# Shaping a minibinder against a proteic killer suppression protein

The starting design is a helical minibinder of 94 residues, resting against a proteic killer suppression protein from Chitinophagaceae.

Target: MEIVFKNQELEDIFRTGKETGKPRYGQVIVKAFVKTVIILKRAPNTMLLTKLRSLHFEALKHDLKGYHSVRVNDQYRLVFKVVKKGLKVRIMVETIEIYSLEDYH

Starting design: SNNISEEELFDKILAAILKKLGLKAKDWDDGALKVLEASPYLTEEGTLRLVKAAYDVMKEEGVDEKRKVKNLYMFFGLTPEFAKELIAEYDANN

Modelled complex:
């Protein structure tokens, strides 16, 4: 899928593989985050994500209605929107807009 | 029209794809992730060989066209129009 970052800190972390300045997440969480974004980038669509049980792909409710999440580990989740299906030659394309990485406990 | 569960069908298609790639997996998620890791390095011809392998599983299980189109979208992102075109071509070749 196509990936768009709505969070500049997370985009910088994904592009470099590390945090700049004072650490917020730590190296373990950063590595898990990068791995998770790569999975989203390589997945052909969100239908496949529903089959990856370890991701816990879900639609969020209440104040986050319209967002989805996948788990990065047992403590953090990645929060994003699925915003469009486009067409390339014979392929349907979805875009993932990444908004936050948050503690979900 | 067809009795195989979506979970069992997913597992069989994934196993056929992994076999074509010469890959082994320890579990369901590991297998799917290995296929995703390989996908950027496949040619169109290589991808169509995997599409054929998925089709062969679905034909053997007797699934209908609707389920074939859904699974070709899920694994490969194919439009319904192109998936139906490939299904018709493969059906004609027996």
């Amino acid at each position: 899928m196509e990936i768009v970052f709505k969070n500049q800190e997370l985009e910088d972390i994904f592009r470099t593989g590390k945090e700049t300045g004072k650490p917020r997440y730590g190296q373990v969480i950063v590595k898990a985050f990068v791995k998770t974004v790569i999975i989203l980038k390589r997945a052909p669509n969100t239908m496949l994500l529903t089959k990856l049980r370890s991701l816990h792909f879900e639609a969020l409710k209440h104040d986050l209605k319209g967002y989805h999440s996948v788990r990065v580990n047992d403590q953090y989740r990645l929060v994003f929107k699925v915003v469009k299906k486009g067409l390339k030659v014979r392929i349907m394309v979805e875009t993932i807009e990444i908004y936050s990485l948050e503690d979900y406990h | 029209s067809n009795n195989i569960s979506e979970e069992e069908l997913f597992d069989k298609i994934l196993a056929a794809i992994l076999k074509k790639l010469g890959l082994k997996a320890k579990d369901w998620d590991d297998g799917a992730l290995k296929v995703l890791e390989a996908s950027p390095y496949l040619t169109e011809e290589g991808t169509l060989r995997l599409v054929k392998a998925a089709y062969d599983v679905m034909k053997e299980e007797g699934v209908d066209e609707k389920r074939k189109v859904k699974n070709l979208y899920m694994f490969f992102g194919l439009t319904p129009e192109f998936a139906k075109e490939l299904i018709a071509e493969y059906d004609a070749n027996n």

The binder's second helix lies along the target's I39, R42, A43, L48 and L52, with binder residues W28 and D29 hydrogen bonding to the stretch from K51 to S54. From the first helix, F10 meets the target's L48 and K51, and E7 forms a salt bridge with its R53. The fourth helix gathers K70, Y73 and M74 around the target's M47, and the following loop pairs backbone to backbone with the target's R90 and M92.

Every structure here, like every gain, loss or tie, is a computational estimate rather than a measurement. Each step changes the best design so far, called the reference, and is judged against it.

## The second helix and its neighbors

The first step makes S39→R and F82→Y in the starting design, and the variant is predicted to be the much stronger binder. On the second helix, S39 only grazes the target's R42, whereas the longer arginine hydrogen bonds to that residue's backbone and rests against the target's P44. On the fifth helix, Y82 leans on the target's R90 as the phenylalanine did. The new contacts suggest a role for the arginine, but this step cannot divide the credit. Both changes enter the reference.

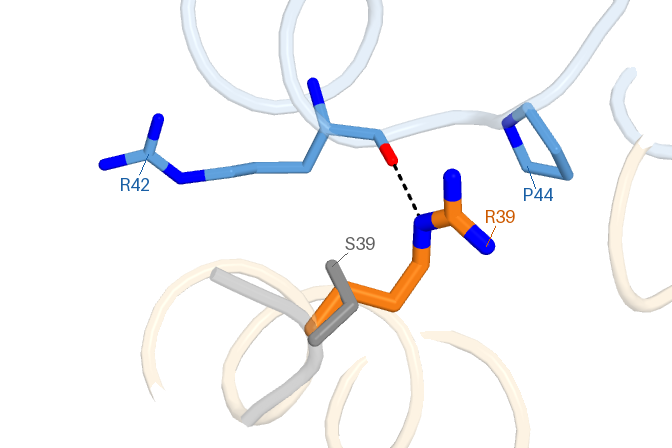
S39→R beside the target's R42 and P44, with the old side chain in gray, the new one in orange and target residues in blue. Here and below, any dashes link polar atoms that lie close in one sampled model; some don't hold up in repeat predictions, and the text doesn't count them.

If L36→W is made, binding is likely to be far poorer. The binder's L36 nestles among the target's R42, A43 and L48. The tryptophan variant cannot be placed reliably on the target, so its contacts are unknown, though a double ring may simply be too large for this space. The leucine stays.

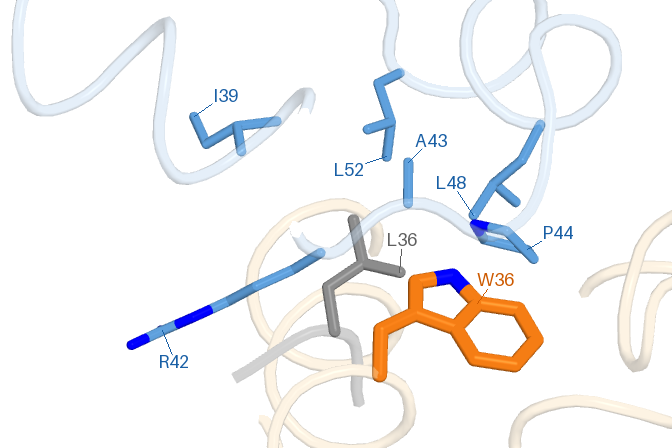
L36→W among the target's I39, R42, A43, P44, L48 and L52.

Against the reference, A32→I is predicted to make a better binder. Alanine at this second-helix position hardly reaches the target's L52, while isoleucine meets L48, K51 and L52 together. Two leucines and the hydrocarbon stem of a lysine make a greasy surface, which the larger side chain probably covers more fully. I32 is carried forward.

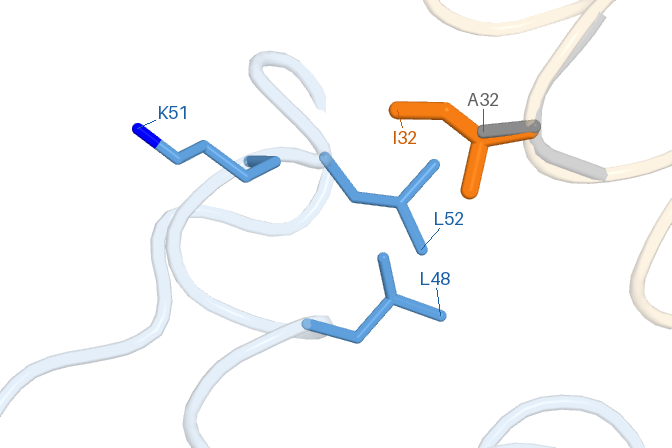
A32→I with the target's L48, K51 and L52.

Following F10→A, the modelled complex shows impaired binding. The phenylalanine reaches from the first helix to the target's L48 and K51, and alanine makes no lasting contact in its place. The binder's W28 settles against K51 as its I32 loses touch with that lysine, which apparently does not make up for the missing ring. The reference keeps F10.

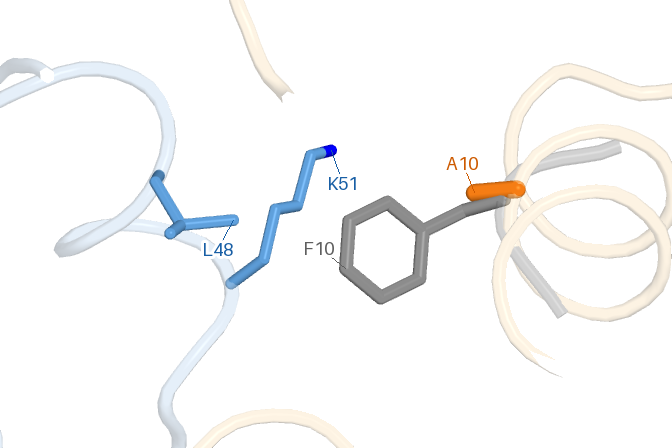
F10→A opposite the target's L48 and K51.

The next variant carries W28→R and E37→D, and its computed binding is neither stronger nor weaker. W28 hydrogen bonds to the backbone of the target's K51 and lies against its R53. Arginine contacts K51 without that bond and brings a positive charge close to R53, while the binder's E7 moves its salt bridge from R53 to K51. Farther along the second helix, D37 forms a salt bridge with the target's R42, which E37 only brushed. Gains and losses may cancel, and neither change is kept.

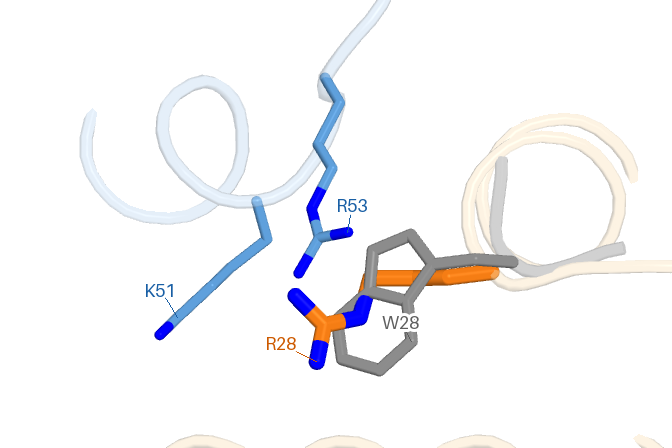
W28→R near the target's K51 and R53.

With L36→Y and E37→W, binding is likely to be much poorer. Tyrosine still meets the target's R42 and L48 but trades A43 for P44. W37 leans on the target's I38 and hydrogen bonds through its backbone to R42, while the binder's R39 loses its bond to the R42 backbone. Two bulky neighbors may shift how the helix sits, although neither can be blamed alone. Both are set aside.

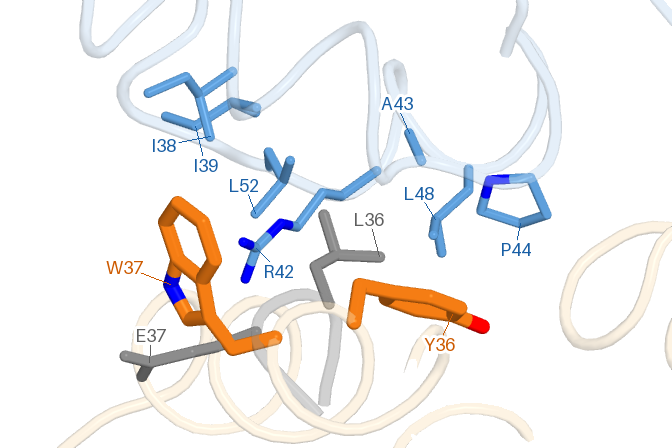
L36→Y and E37→W with target residues including I38, R42, A43, P44 and L48.

Relative to the reference, R39→E is predicted to leave a poorer binder. Glutamate keeps neither the arginine's hydrogen bond to the target's R42 backbone nor its contact with P44, and the binder's P40 also comes away from R42. A negative charge might look attractive near a target arginine, but a backbone carbonyl needs a hydrogen bond donor, which may explain the result. R39 remains.

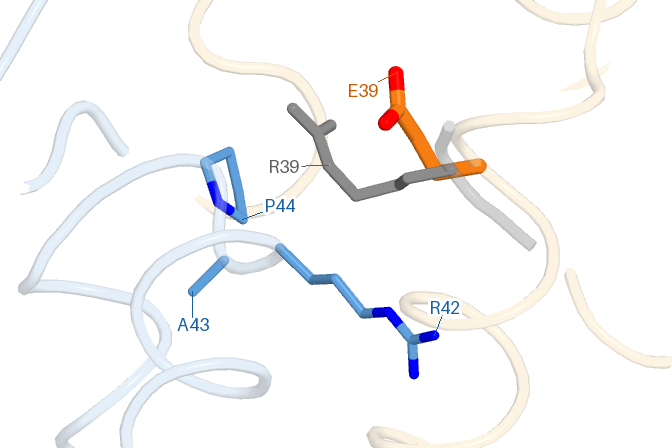
R39→E alongside the target's R42, A43 and P44.

After V35→Y, the complex shows improved binding in the prediction. Valine at this second-helix position has no consistent contact with the target, whereas tyrosine reaches the target's L48. The binder's L36 gives up its own contact with L48, so the ring may be covering that hydrophobic side chain more effectively. Y35 joins the reference.

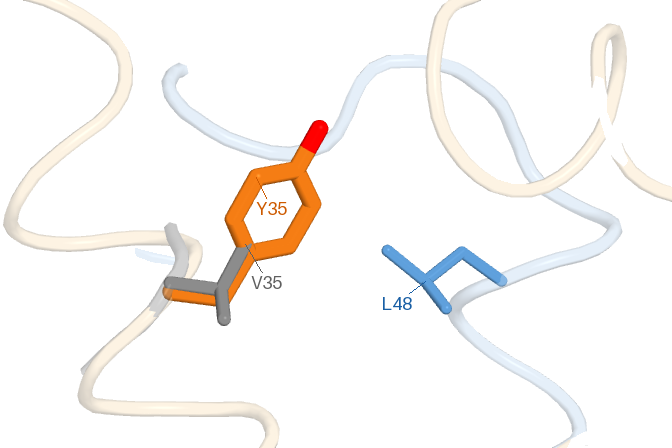
V35→Y next to the target's L48.

## The pairing loop and the patch around the target's A43

The variant with L36→Q and T79→W is modelled as the far weaker binder. Glutamine retains the leucine's contacts with the target's R42 and A43, adds L48 and hydrogen bonds to the backbone of the target's I39. In the binder's loop, W79 preserves the backbone pairing with the target's R90 but exchanges I91 for L87. The contacts alone do not explain so large a drop, though burying a polar amide could contribute. Neither change is adopted.

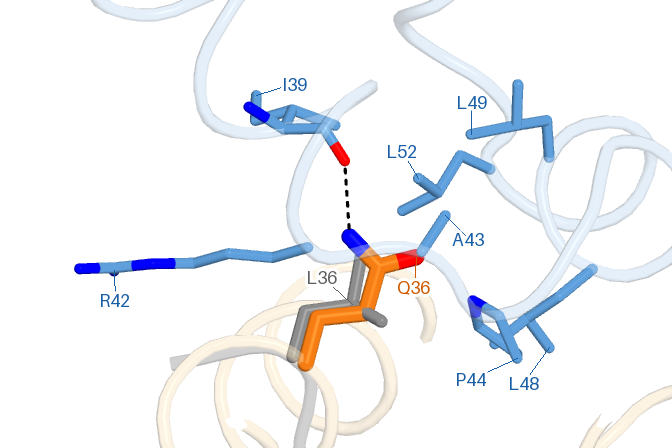
L36→Q amid target residues including I39, R42, A43 and L48.

If F76→V and T79→D are made together, poorer binding is expected. Position 76, on the fourth helix, only skims the target's P44 and I91 with either side chain. D79 keeps the backbone bond to the target's R90 and reaches L87, but loses I91 and M92, the latter now met by the binder's P80. A carboxylate may suit this largely hydrophobic patch less than threonine does, or removing the F76 ring may loosen the binder itself. The reference stands.

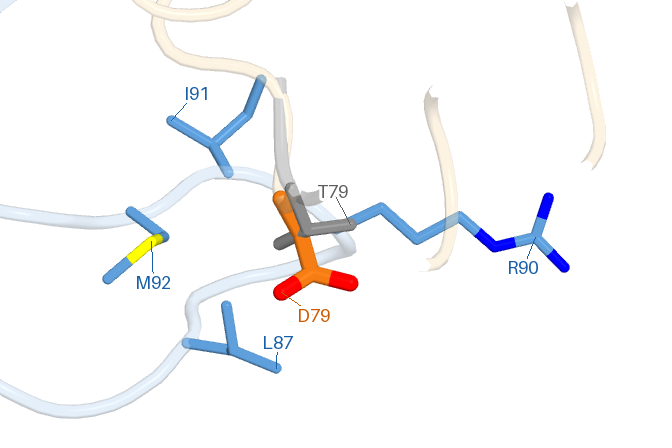
T79→D against the target's L87, R90, I91 and M92.

Compared with the reference, L36→D is predicted to give a poorer binder. Aspartate stays against the target's R42 and replaces the leucine's close fit on A43 with a hydrogen bond to its backbone. The binder's F75 also picks up the target's L48. These gains probably fail to repay the cost of stripping water from a charged group, and L36 is retained.

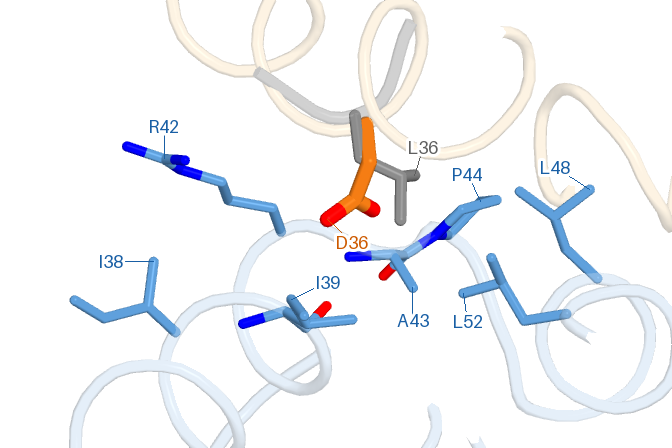
L36→D with surrounding target residues, including I39, R42, A43 and L48.

## Along the fourth helix

Following E37→Y and M74→Y, the computed complex shows greatly impaired binding. Y37 makes fuller contact with the target's R42 than the glutamate did. M74, however, spans the target's M47, L48 and K51, and tyrosine holds only M47. The binder's K70 loses M47 as its L36 regains L48. A rigid ring may be unable to follow the methionine's path, though the paired change leaves the cause open. Both changes are dropped.

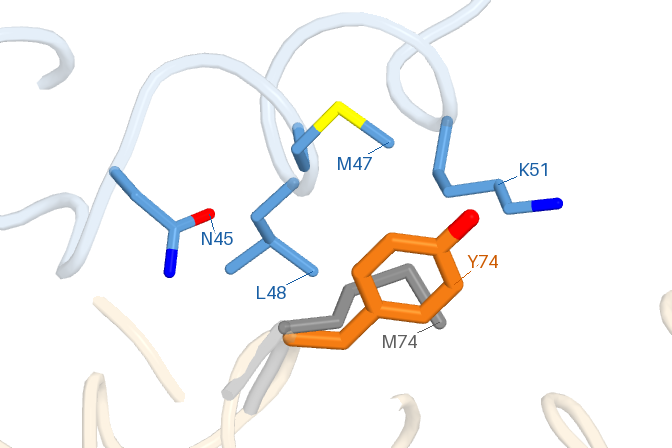
M74→Y facing the target's N45, M47, L48 and K51.

Built from the reference, the K68→M variant is predicted to bind neither more nor less strongly. Although position 68 lies on the fourth helix, neither side chain engages the target, so the added hydrophobic surface seems to have no partner there. K68 stays.

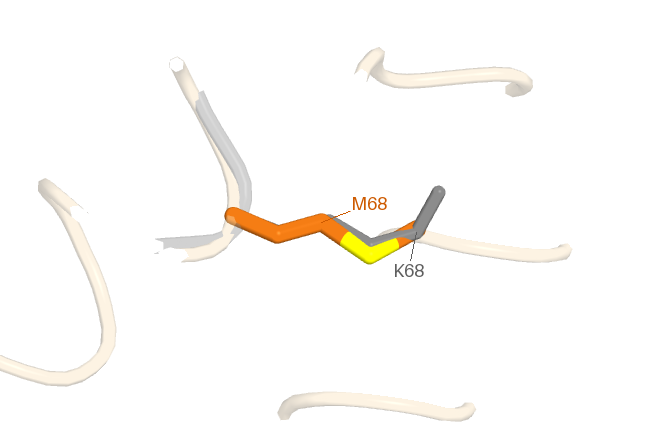
K68→M, with no target residue close enough to be drawn.

With L33→M and M74→F, binding is likely to be far poorer. On the second helix, M33 meets the target's I39 and L52 just as leucine did. F74 holds the target's M47 and K51 but loses L48. The binder's I32 also parts from L48 and its K70 from M47, while its L36 regains L48. This second aromatic ring at position 74 again suggests a poor fit, but it too comes with another change. The reference is unaltered.

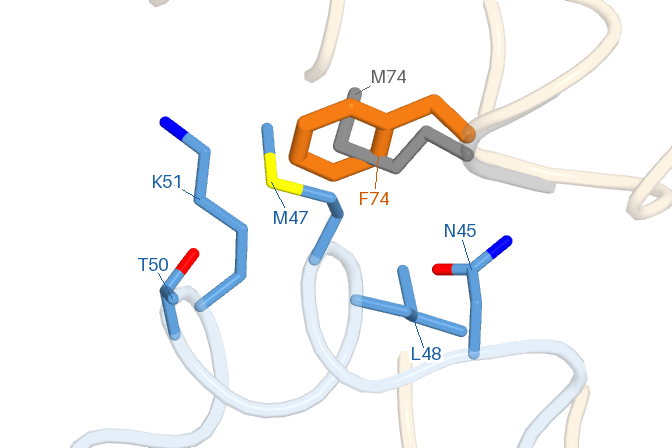
M74→F among the target's N45, M47, L48, T50 and K51.

Against the reference, F75→L is predicted to leave binding about the same. The phenylalanine only glances off the target's P44, and leucine lightly brushes both P44 and L48, while the binder's L36 recovers its contact with L48. Position 75 appears to sit at the margin of the interface. The change is not taken up.

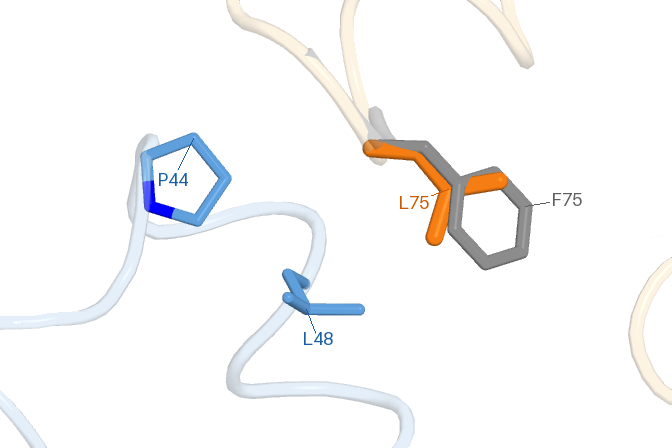
F75→L near the target's P44 and L48.

Following F75→A, the modelled complex shows essentially unchanged binding. Alanine has at most a faint contact with the target's P44, and the target's L48 passes from the binder's Y35 to its L36. Losing the whole ring at so little cost suggests that it adds little to the interface. With no gain, F75 is kept.

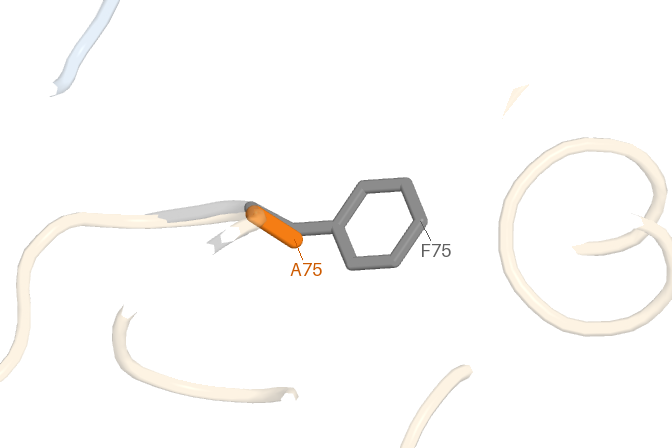
F75→A, with no target residue near enough to appear.

The M74→N variant is predicted to be a weaker binder than the reference. Where methionine lies across the target's M47, L48 and K51, the shorter, polar asparagine only grazes P44, N45, M47 and L48, and the binder's K70 loses M47. The binder's L36 regains L48 and its E44 forms a salt bridge with the target's R90, but these apparently cannot replace the lost hydrophobic contact. M74 stays.

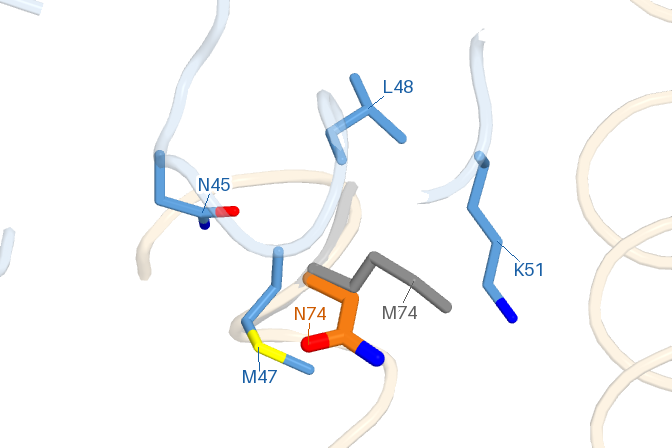
M74→N beside the target's N45, M47, L48 and K51.

## The interface as a whole

The best design overall carries A32→I, V35→Y, S39→R and F82→Y. It is predicted to bind far better than the start, and its interface is modelled with confidence.

Final design: SNNISEEELFDKILAAILKKLGLKAKDWDDGILKYLEARPYLTEEGTLRLVKAAYDVMKEEGVDEKRKVKNLYMFFGLTPEYAKELIAEYDANN

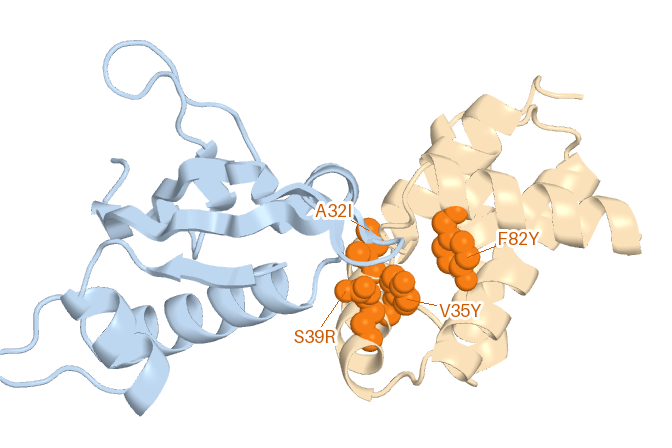
The final complex, with the target in pale blue, the binder in pale orange and side chains that differ from the start as orange spheres.

The predictions favor well-fitted hydrophobic cover over the target's M47, L48, L52 and the stem of K51. On the binder, that means a ring at position 10, isoleucine over alanine at 32, tyrosine over valine at 35 and a flexible methionine at 74. Beside the target's R42 and A43, they favor leucine at binder position 36 and a long hydrogen bond donor, arginine, at 39, although its gain over serine is never separated from F82→Y.

Around this center, the modelled interface retains the polar contacts of the binder's E7, D29 and Y73 and the backbone pairing of its G77 and T79. Of these, only T79 is varied, and both replacements fare worse in the company of other changes. The substitutions tried at binder positions 68 and 75 matter little.

The predictions argue against tryptophan or aspartate at 36, glutamate at 39, alanine at 10 and asparagine at 74. Paired changes also cast doubt on tyrosine or glutamine at 36 and aromatic rings at 74. Extra bulk is favored where a small side chain falls short of the target's hydrophobic patch, and is best avoided where leucine or methionine already fits.